# Side-chain edits in a minibinder against YukD

Target, bacterial YukD: MEDSEKVIVNFVNENNGKRHELEIPLNITAKALVTALNKAYNLQIDEANENECYMACEQPIAFLKGNRVLEDFGVRNGSTIIFGRK

Starting minibinder, 75 residues: NEEEDENENDEGLSPAELMKRLRRLLKRYLRKMAGGPNPSDEEVEEMAQMFLKIARRRGMSMVDGLRFLKEQIAI

Co-folded model of the target and the binder:
Amino acid sequence: MEDSEKVIVNFVNENNGKRHELEIPLNITAKALVTALNKAYNLQIDEANENECYMACEQPIAFLKGNRVLEDFGVRNGSTIIFGRK
Amino acid sequence: NEEEDENENDEGLSPAELMKRLRRLLKRYLRKMAGGPNPSDEEVEEMAQMFLKIARRRGMSMVDGLRFLKEQIAI
């Protein structure tokens, strides 16, 4: 049985100022989330470059990177996921 | 040295000393959370700047931010 808790988060692209409300599962890895957002929003992240392959998070403060699942970072309803700042 | 990080008193330090501690703690945090090899100096610096931006937005002092990271590493 596959149980996947999902949460509603805000995704903010600071490079273009756009905000999106998303429903995301907590049982995917941070890298999987970054990869999915990269594709969905054409962020042009070089996923092989570890300096680029992350998102920041508020509520709680976290850096979404690597192979831990989003739940381990504390991502929850109302979290804000942030891309940009180059 | 992890024992030094836990026992360090951050009060009264210069901004440069606080940044050095922030980079050290972020390196430990990234190792723990990413589960991979040691992060590069470039990665640590970029994360440190993003951390400071987020901490300021939430009204956290640098000392509060260091405490937060120490707590995250301990978990």
């Amino acid at each position: 049985m596959e149980d996947s808790e999902k949460v509603i988060v805000n995704f903010v692209n600071e490079n273009n100022g756009k905000r999106h409300e998303l429903e995301i599962p907590l049982n995917i890895t941070a890298k999987a989330l970054v990869t999915a957002l990269n594709k969905a929003y054409n962020l042009q992240i070089d996923e092989a470059n570890e300096n680029e392959c992350y998102m920041a998070c508020e509520q709680p403060i976290a850096f979404l990177k690597g192979n831990r699942v989003l739940e381990d970072f504390g991502v929850r309803n109302g979290s804000t996921i942030i891309f940009g700042r180059k | 040295n992890e024992e030094e990080d836990e026992n360090e008193n951050d009060e009264g330090l210069s901004p440069a000393e606080l940044m050095k501690r922030l980079r050290r703690l972020l390196k430990r945090y990234l190792r723990k959370m990413a589960g991979g090899p040691n992060p590069s100096d470039e990665e640590v610096e970029e994360m440190a700047q993003m951390f400071l931006k987020i901490a300021r937005r939430r009204g956290m002092s640098m000392v509060d931010g260091l405490r937060f990271l120490k707590e995250q590493i301990a978990i």

The site on YukD centres on a hydrophobic patch formed by Y54, A56, I61 and F63, with F73 and I82 nearby. Polar and charged target residues surround it, including E14, E50, N51, E58, K65 and R68. The starting binder covers the site mainly with helices 2 and 3.

All structures and effects on binding described here come from computation rather than experiment. Each variant is made from and compared with the current lead, the best design up to that point, which is initially the starting sequence.

## E42D/K53M

E42D/K53M is predicted to be damaging. In binder helix 3, E42 only grazes target N51, while K53 forms a salt bridge with target E14. Methionine cannot keep that charge pair, but the variant has no reliable modelled placement, and neither edit can be singled out.

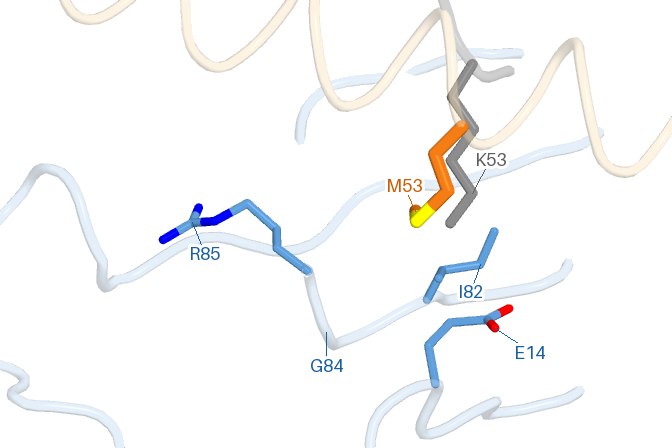
K53M near target E14, I82 and R85, with the old side chain in gray, the new one in orange and target residues in blue. In every panel, a dashed line is a polar contact in that particular model; the description keeps to bonds found in a majority of the models.

## L26V

The helix 2 edit L26V is predicted to be damaging. Binder L26 makes only marginal contact with target F63, and the variant's binding position is uncertain, so contacts explain little. Valine's lower preference for helices may contribute.

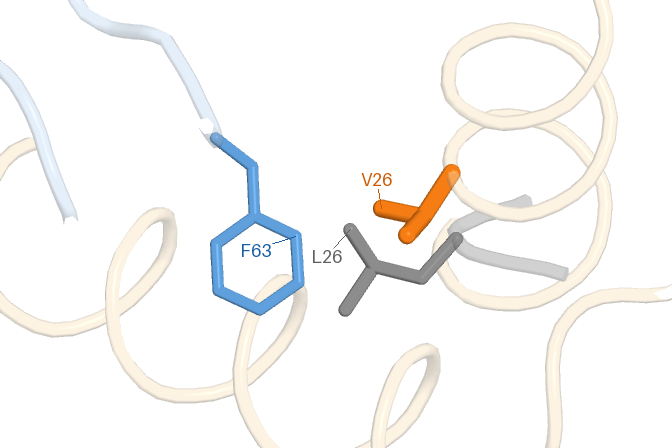
L26V beside target F63.

## E43H/E46L

Together, E43H and E46L are predicted to be damaging. Binder E43 lies against target N51 and pairs with K65, while binder E46 rests on target Y54 and pairs with K86. Removing both charges from helix 3 may be costly, although the new complex is too uncertain to show what either replacement does.

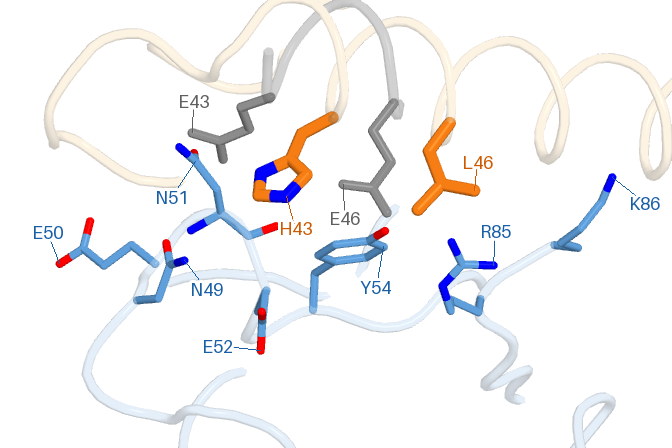
E43H/E46L among target E50, N51, Y54 and K86.

## Y29F/R57K

Y29F/R57K is predicted to be damaging. In the current lead, Y29 lies against target F63, and R57 forms salt bridges with target E14 and E58. The variant cannot be placed reliably, leaving open whether the missing tyrosine hydroxyl or the loss of arginine's broad charged group matters more.

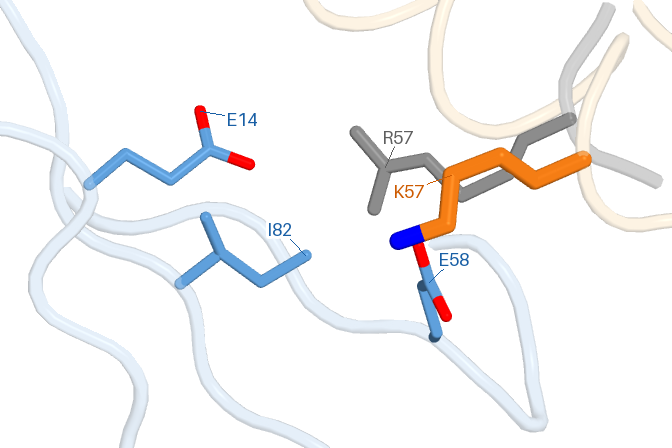
R57K with target E14, E58 and I82.

## E43L/I75R

E43L/I75R is predicted to be strongly advantageous and becomes the current lead. Binder E43 pairs with target K65 but also sits near the like charge of target E50. Leucine gives up the salt bridge, removes that repulsion and packs against target N51 and Y54. Binder E46 also gains a hydrogen bond to target Y54.

Neither residue at binder position 75 has a steady target contact here. The contacts therefore point toward L43, although no variant separates the two edits.

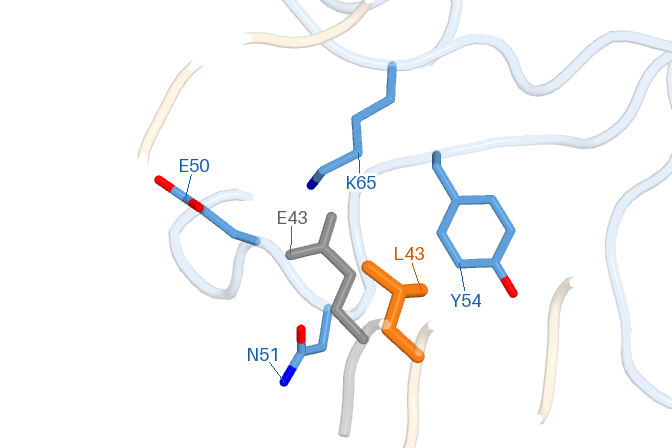
E43L among target E50, N51, Y54 and K65.

## K32D/F51Y

The pair K32D/F51Y is predicted to be severely damaging. The backbone hydrogen bond between binder K32 and target R68 disappears, as does the bond from binder S40 to target N51. Binder Y51 keeps phenylalanine's contacts with target I61 and F63, but may pay for bringing a hydroxyl into nonpolar surroundings.

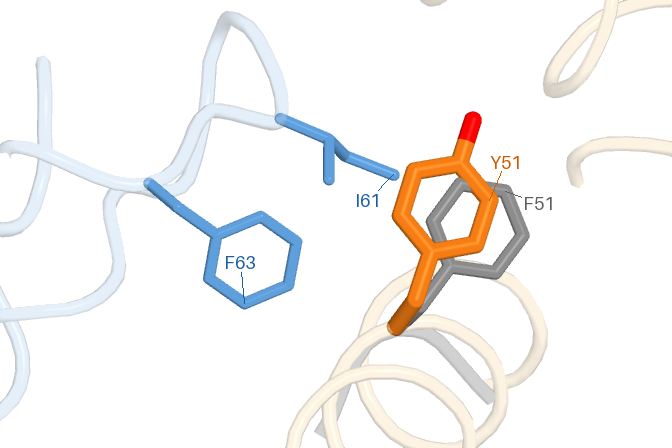
F51Y beside target I61 and F63.

## M50F/R57K

M50F/R57K is predicted to be damaging. Binder F50 retains methionine's contacts with target A56, F63 and I82 and adds C57. However, binder F51, I54 and M60 each lose a hydrophobic contact, suggesting that the rigid ring displaces its neighbours. Binder K57 keeps the salt bridge to target E58 but not to E14.

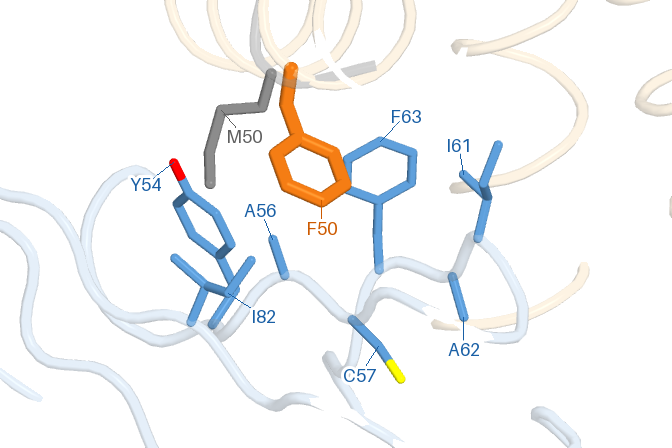
M50F among target A56, C57, F63 and I82.

## M33S/R58N

Combining M33S with R58N is predicted to be highly damaging. Binder M33 rests against target R68 and F73, whereas the short serine scarcely reaches R68, and binder K32 loses its backbone bond to that residue. Binder N58 trades arginine's contacts with target E58 and Q59 for a hydrogen bond to E58. Reduced packing at either position could explain the result.

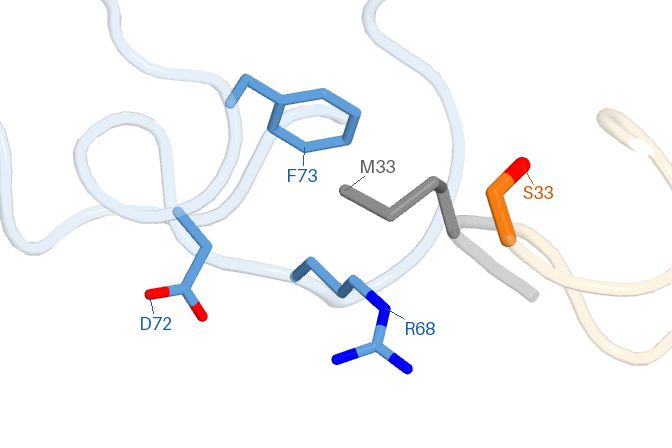
M33S near target R68, D72 and F73.

## G36E/E46P

G36E/E46P is predicted to be advantageous, and both edits are carried forward. Where the binder's loop glycine has no steady contact, E36 packs against target K65 and forms a salt bridge with it, despite nearby target E50.

Binder P46 only brushes target Y54 and R85, giving up glutamate's hydrogen bond and salt bridge to them. Proline also tends to strain helices, so the new charge pair is the more obvious benefit, but neither edit is tested alone.

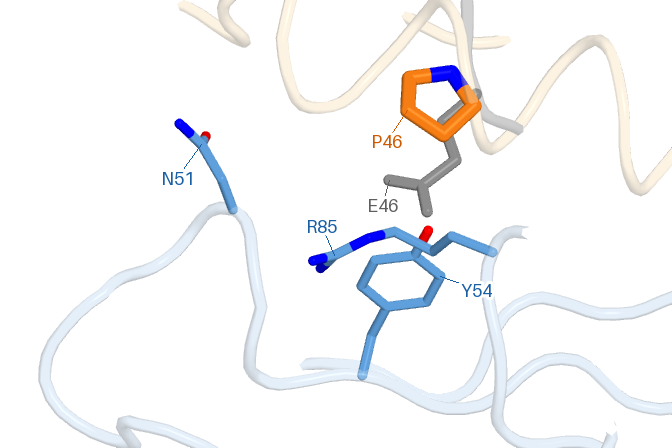
E46P near target N51, Y54 and R85.

## I54N

On its own, I54N is predicted to be severely damaging. From helix 3, binder I54 touches target E58, I61 and I82. Asparagine keeps only the E58 contact, and binder M50 also loses target I82. A polar amide appears poorly suited to this hydrophobic surface.

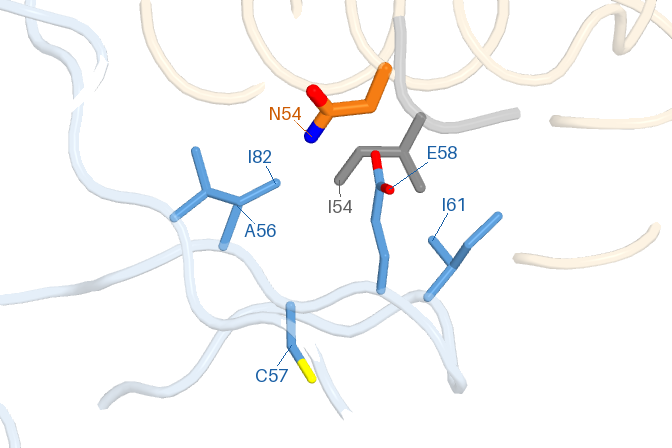
I54N among target E58, I61 and I82.

## E36D

E36D is predicted to be tolerated, with essentially no change, and the current lead keeps E36. The shorter aspartate loses the salt bridge to target K65 but also the close approach to target E50. These effects may cancel, or the bridge may contribute little.

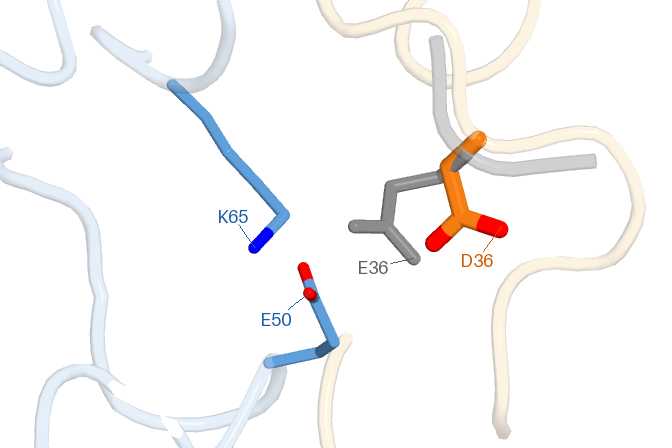
E36D with target E50 and K65.

## Y29W/A34L

Y29W/A34L is predicted to be strongly damaging. Both larger side chains reach target F73, but binder W29 lacks the hydrogen bond that Y29 makes to the backbone of target F63 in the current lead. Binder K32, M33 and R58 lose contacts with target R68, F73 and Q59, respectively. The added bulk may crowd helix 2 out of position.

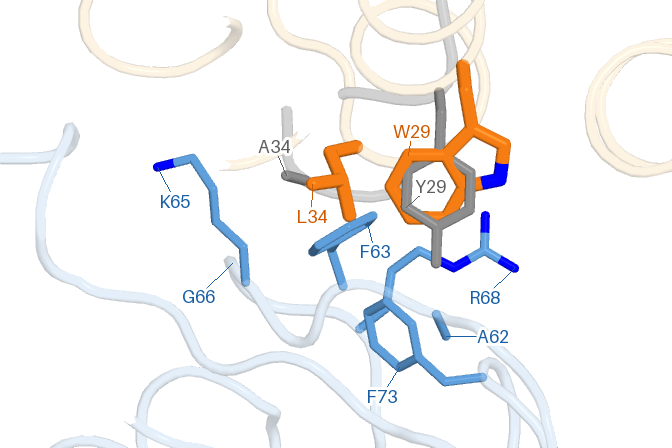
Y29W/A34L near target F63, K65, R68 and F73.

## M47A

The single edit M47A is predicted to be damaging. Binder M47 spans target Y54 and F63, while alanine reaches only F63. Packing around that ring rearranges, with binder L30 and L43 gaining contact as L26 and F51 lose it. These shifts apparently cannot replace the long methionine.

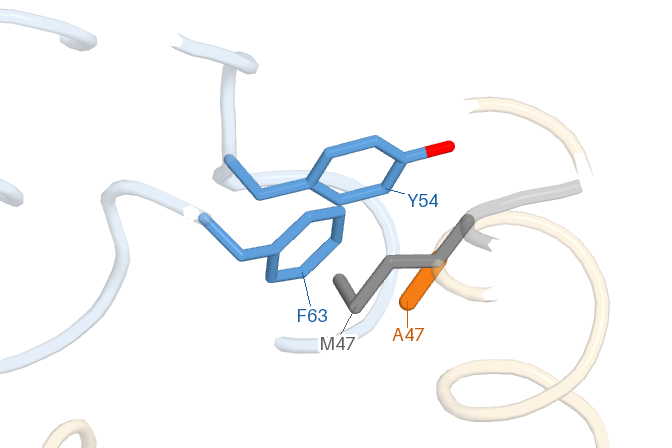
M47A beside target Y54 and F63.

## E36A/F51L

E36A/F51L is predicted to be damaging. Binder A36 loses contact with target K65, while binder L51 still touches target I61 and F63. Elsewhere, binder R58 and F68 lose packing against target E58 and P60, respectively. Since E36D sheds the salt bridge without evident cost, the missing aromatic ring is a plausible but unproven cause.

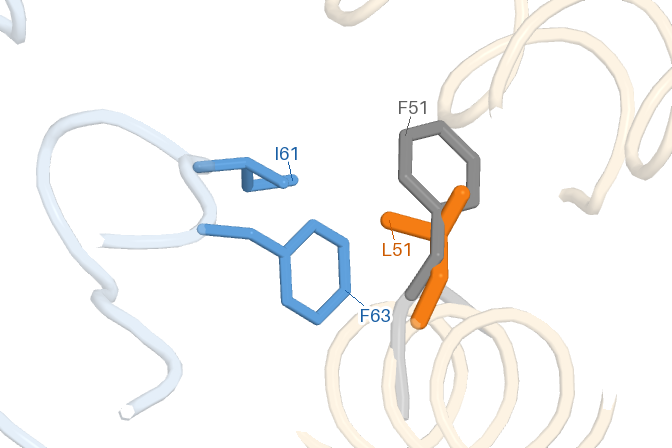
F51L beside target I61 and F63.

## L43Y/K53Y

In combination, L43Y and K53Y are predicted to be highly damaging. Binder Y43 keeps leucine's contacts with target N51 and K65 but loses Y54. Binder Y53 replaces the salt bridge to target E14 with a hydrogen bond and packing. Either a poorer fit at 43 or the lost charge at 53 could be responsible.

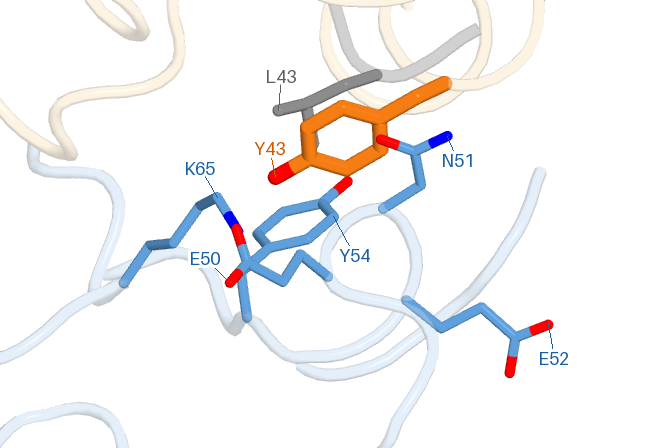
L43Y among target N51, Y54 and K65.

## I54F

I54F is predicted to be advantageous and joins the current lead. Phenylalanine preserves isoleucine's contacts with target E58, I61 and I82 and extends to A56. Binder M50 shifts from target A56 and I82 toward Y54, and binder R57 loses its bridge to target E14. Fuller hydrophobic coverage seems to outweigh these losses, consistent with the opposite outcome for I54N.

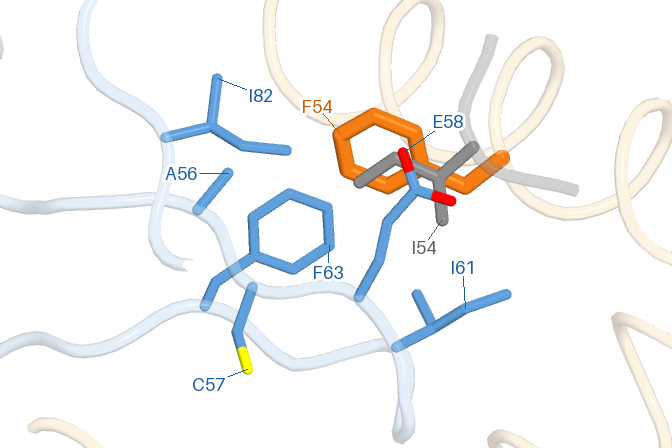
I54F among target A56, E58, I61 and I82.

## Y29I

Y29I is predicted to be severely damaging. Binder Y29 both packs against target F63 and hydrogen-bonds to its backbone. Isoleucine has neither the ring nor the hydroxyl, and no dependable bound arrangement emerges. Together with the phenylalanine and tryptophan variants, this suggests that tyrosine's shape and hydrogen bond suit the position particularly well.

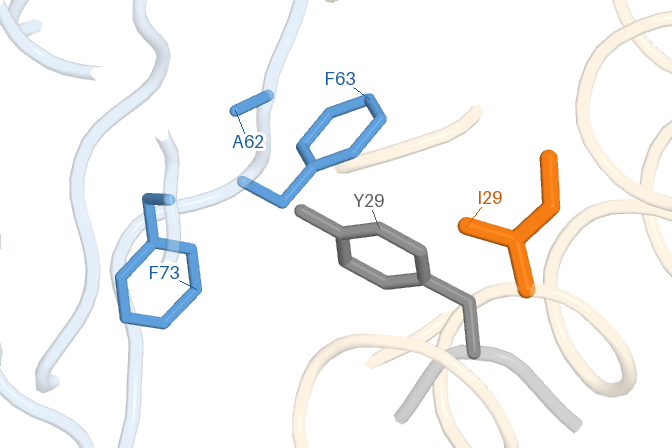
Y29I near target A62, F63 and F73.

## S40H/L43Y

The pair S40H/L43Y is predicted to be strongly damaging. In the current lead, S40 hydrogen-bonds to target N51, and L43 fits against target N51, Y54 and K65. The variant's contacts cannot be assigned reliably. Both variants containing Y43 fare poorly, hinting at limited room, although each carries another edit.

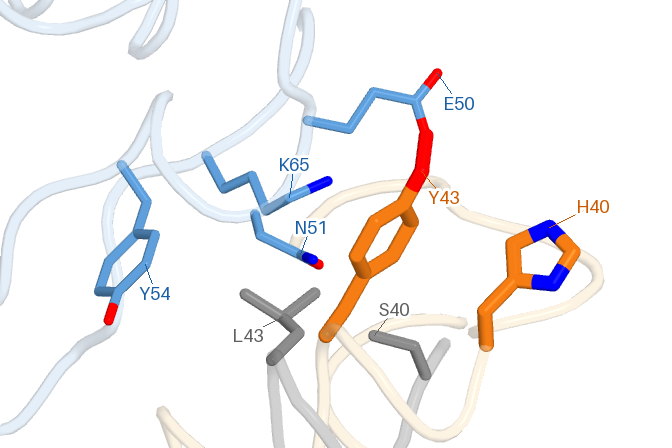
S40H/L43Y near target E50, N51, Y54 and K65.

## S40E/F51Y

S40E/F51Y is predicted to be highly damaging. Binder E40 keeps the hydrogen bond to target N51, and binder Y51 still lies against target I61 and F63, so the contacts do not explain the result. A buried hydroxyl would fit both F51Y variants, but the added charge at 40 may also matter.

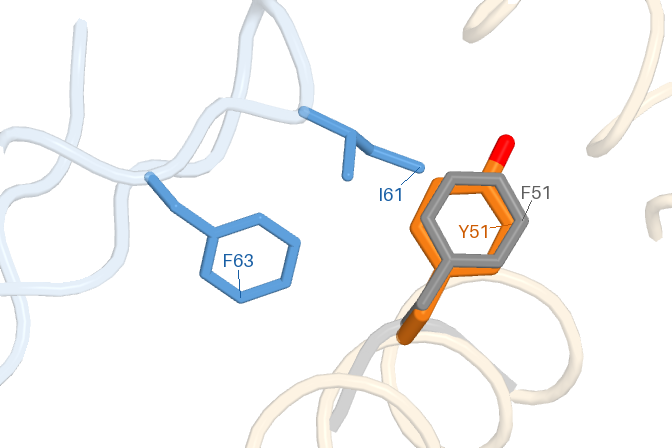
F51Y with target I61 and F63.

## The final design and what YukD favors

Best design overall: NEEEDENENDEGLSPAELMKRLRRLLKRYLRKMAGEPNPSDELVEPMAQMFLKFARRRGMSMVDGLRFLKEQIAR

This design carries G36E/E43L/E46P/I54F/I75R and is predicted to be far better than the start, with a confidently modelled interface. In this model, binder R75 hydrogen-bonds to the backbone of target D72, and binder E42 to target N51.

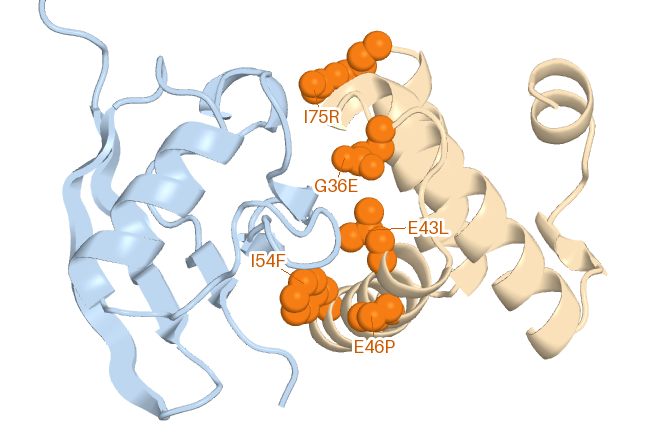
The final complex, with YukD in pale blue, the binder in pale orange and side chains that differ from the start as orange spheres.

The predictions favor a hydrophobic face on binder helix 3. L43, M47 and M50 cover target Y54 and, through the methionines, F63. Binder F51 lies against target I61 and F63, and binder F54 against target A56, I61 and I82. Single edits give the clearest support for a long nonpolar side chain at 47 and a large hydrophobic one at 54. On helix 2, the predictions favor leucine at 26, tyrosine at 29 for packing and backbone bonding to target F63, and probably methionine at 33 against target R68 and F73.

At the rim, the favored design pairs binder K53 and R57 with target E14 and E58, and keeps hydrogen bonds linking binder K32 to target R68 and binder S40 to target N51. Support for these comes only from paired edits. Binder position 36 accepts either acidic residue.

The predictions argue against a polar amide at binder position 54, shorter side chains at 26 or 47, and replacing Y29. With less certainty, they also disfavor glutamate at 43 near target E50, tyrosine at 43 or 51, and extra bulk at 34 or 50, where new contacts come with losses among neighbouring residues.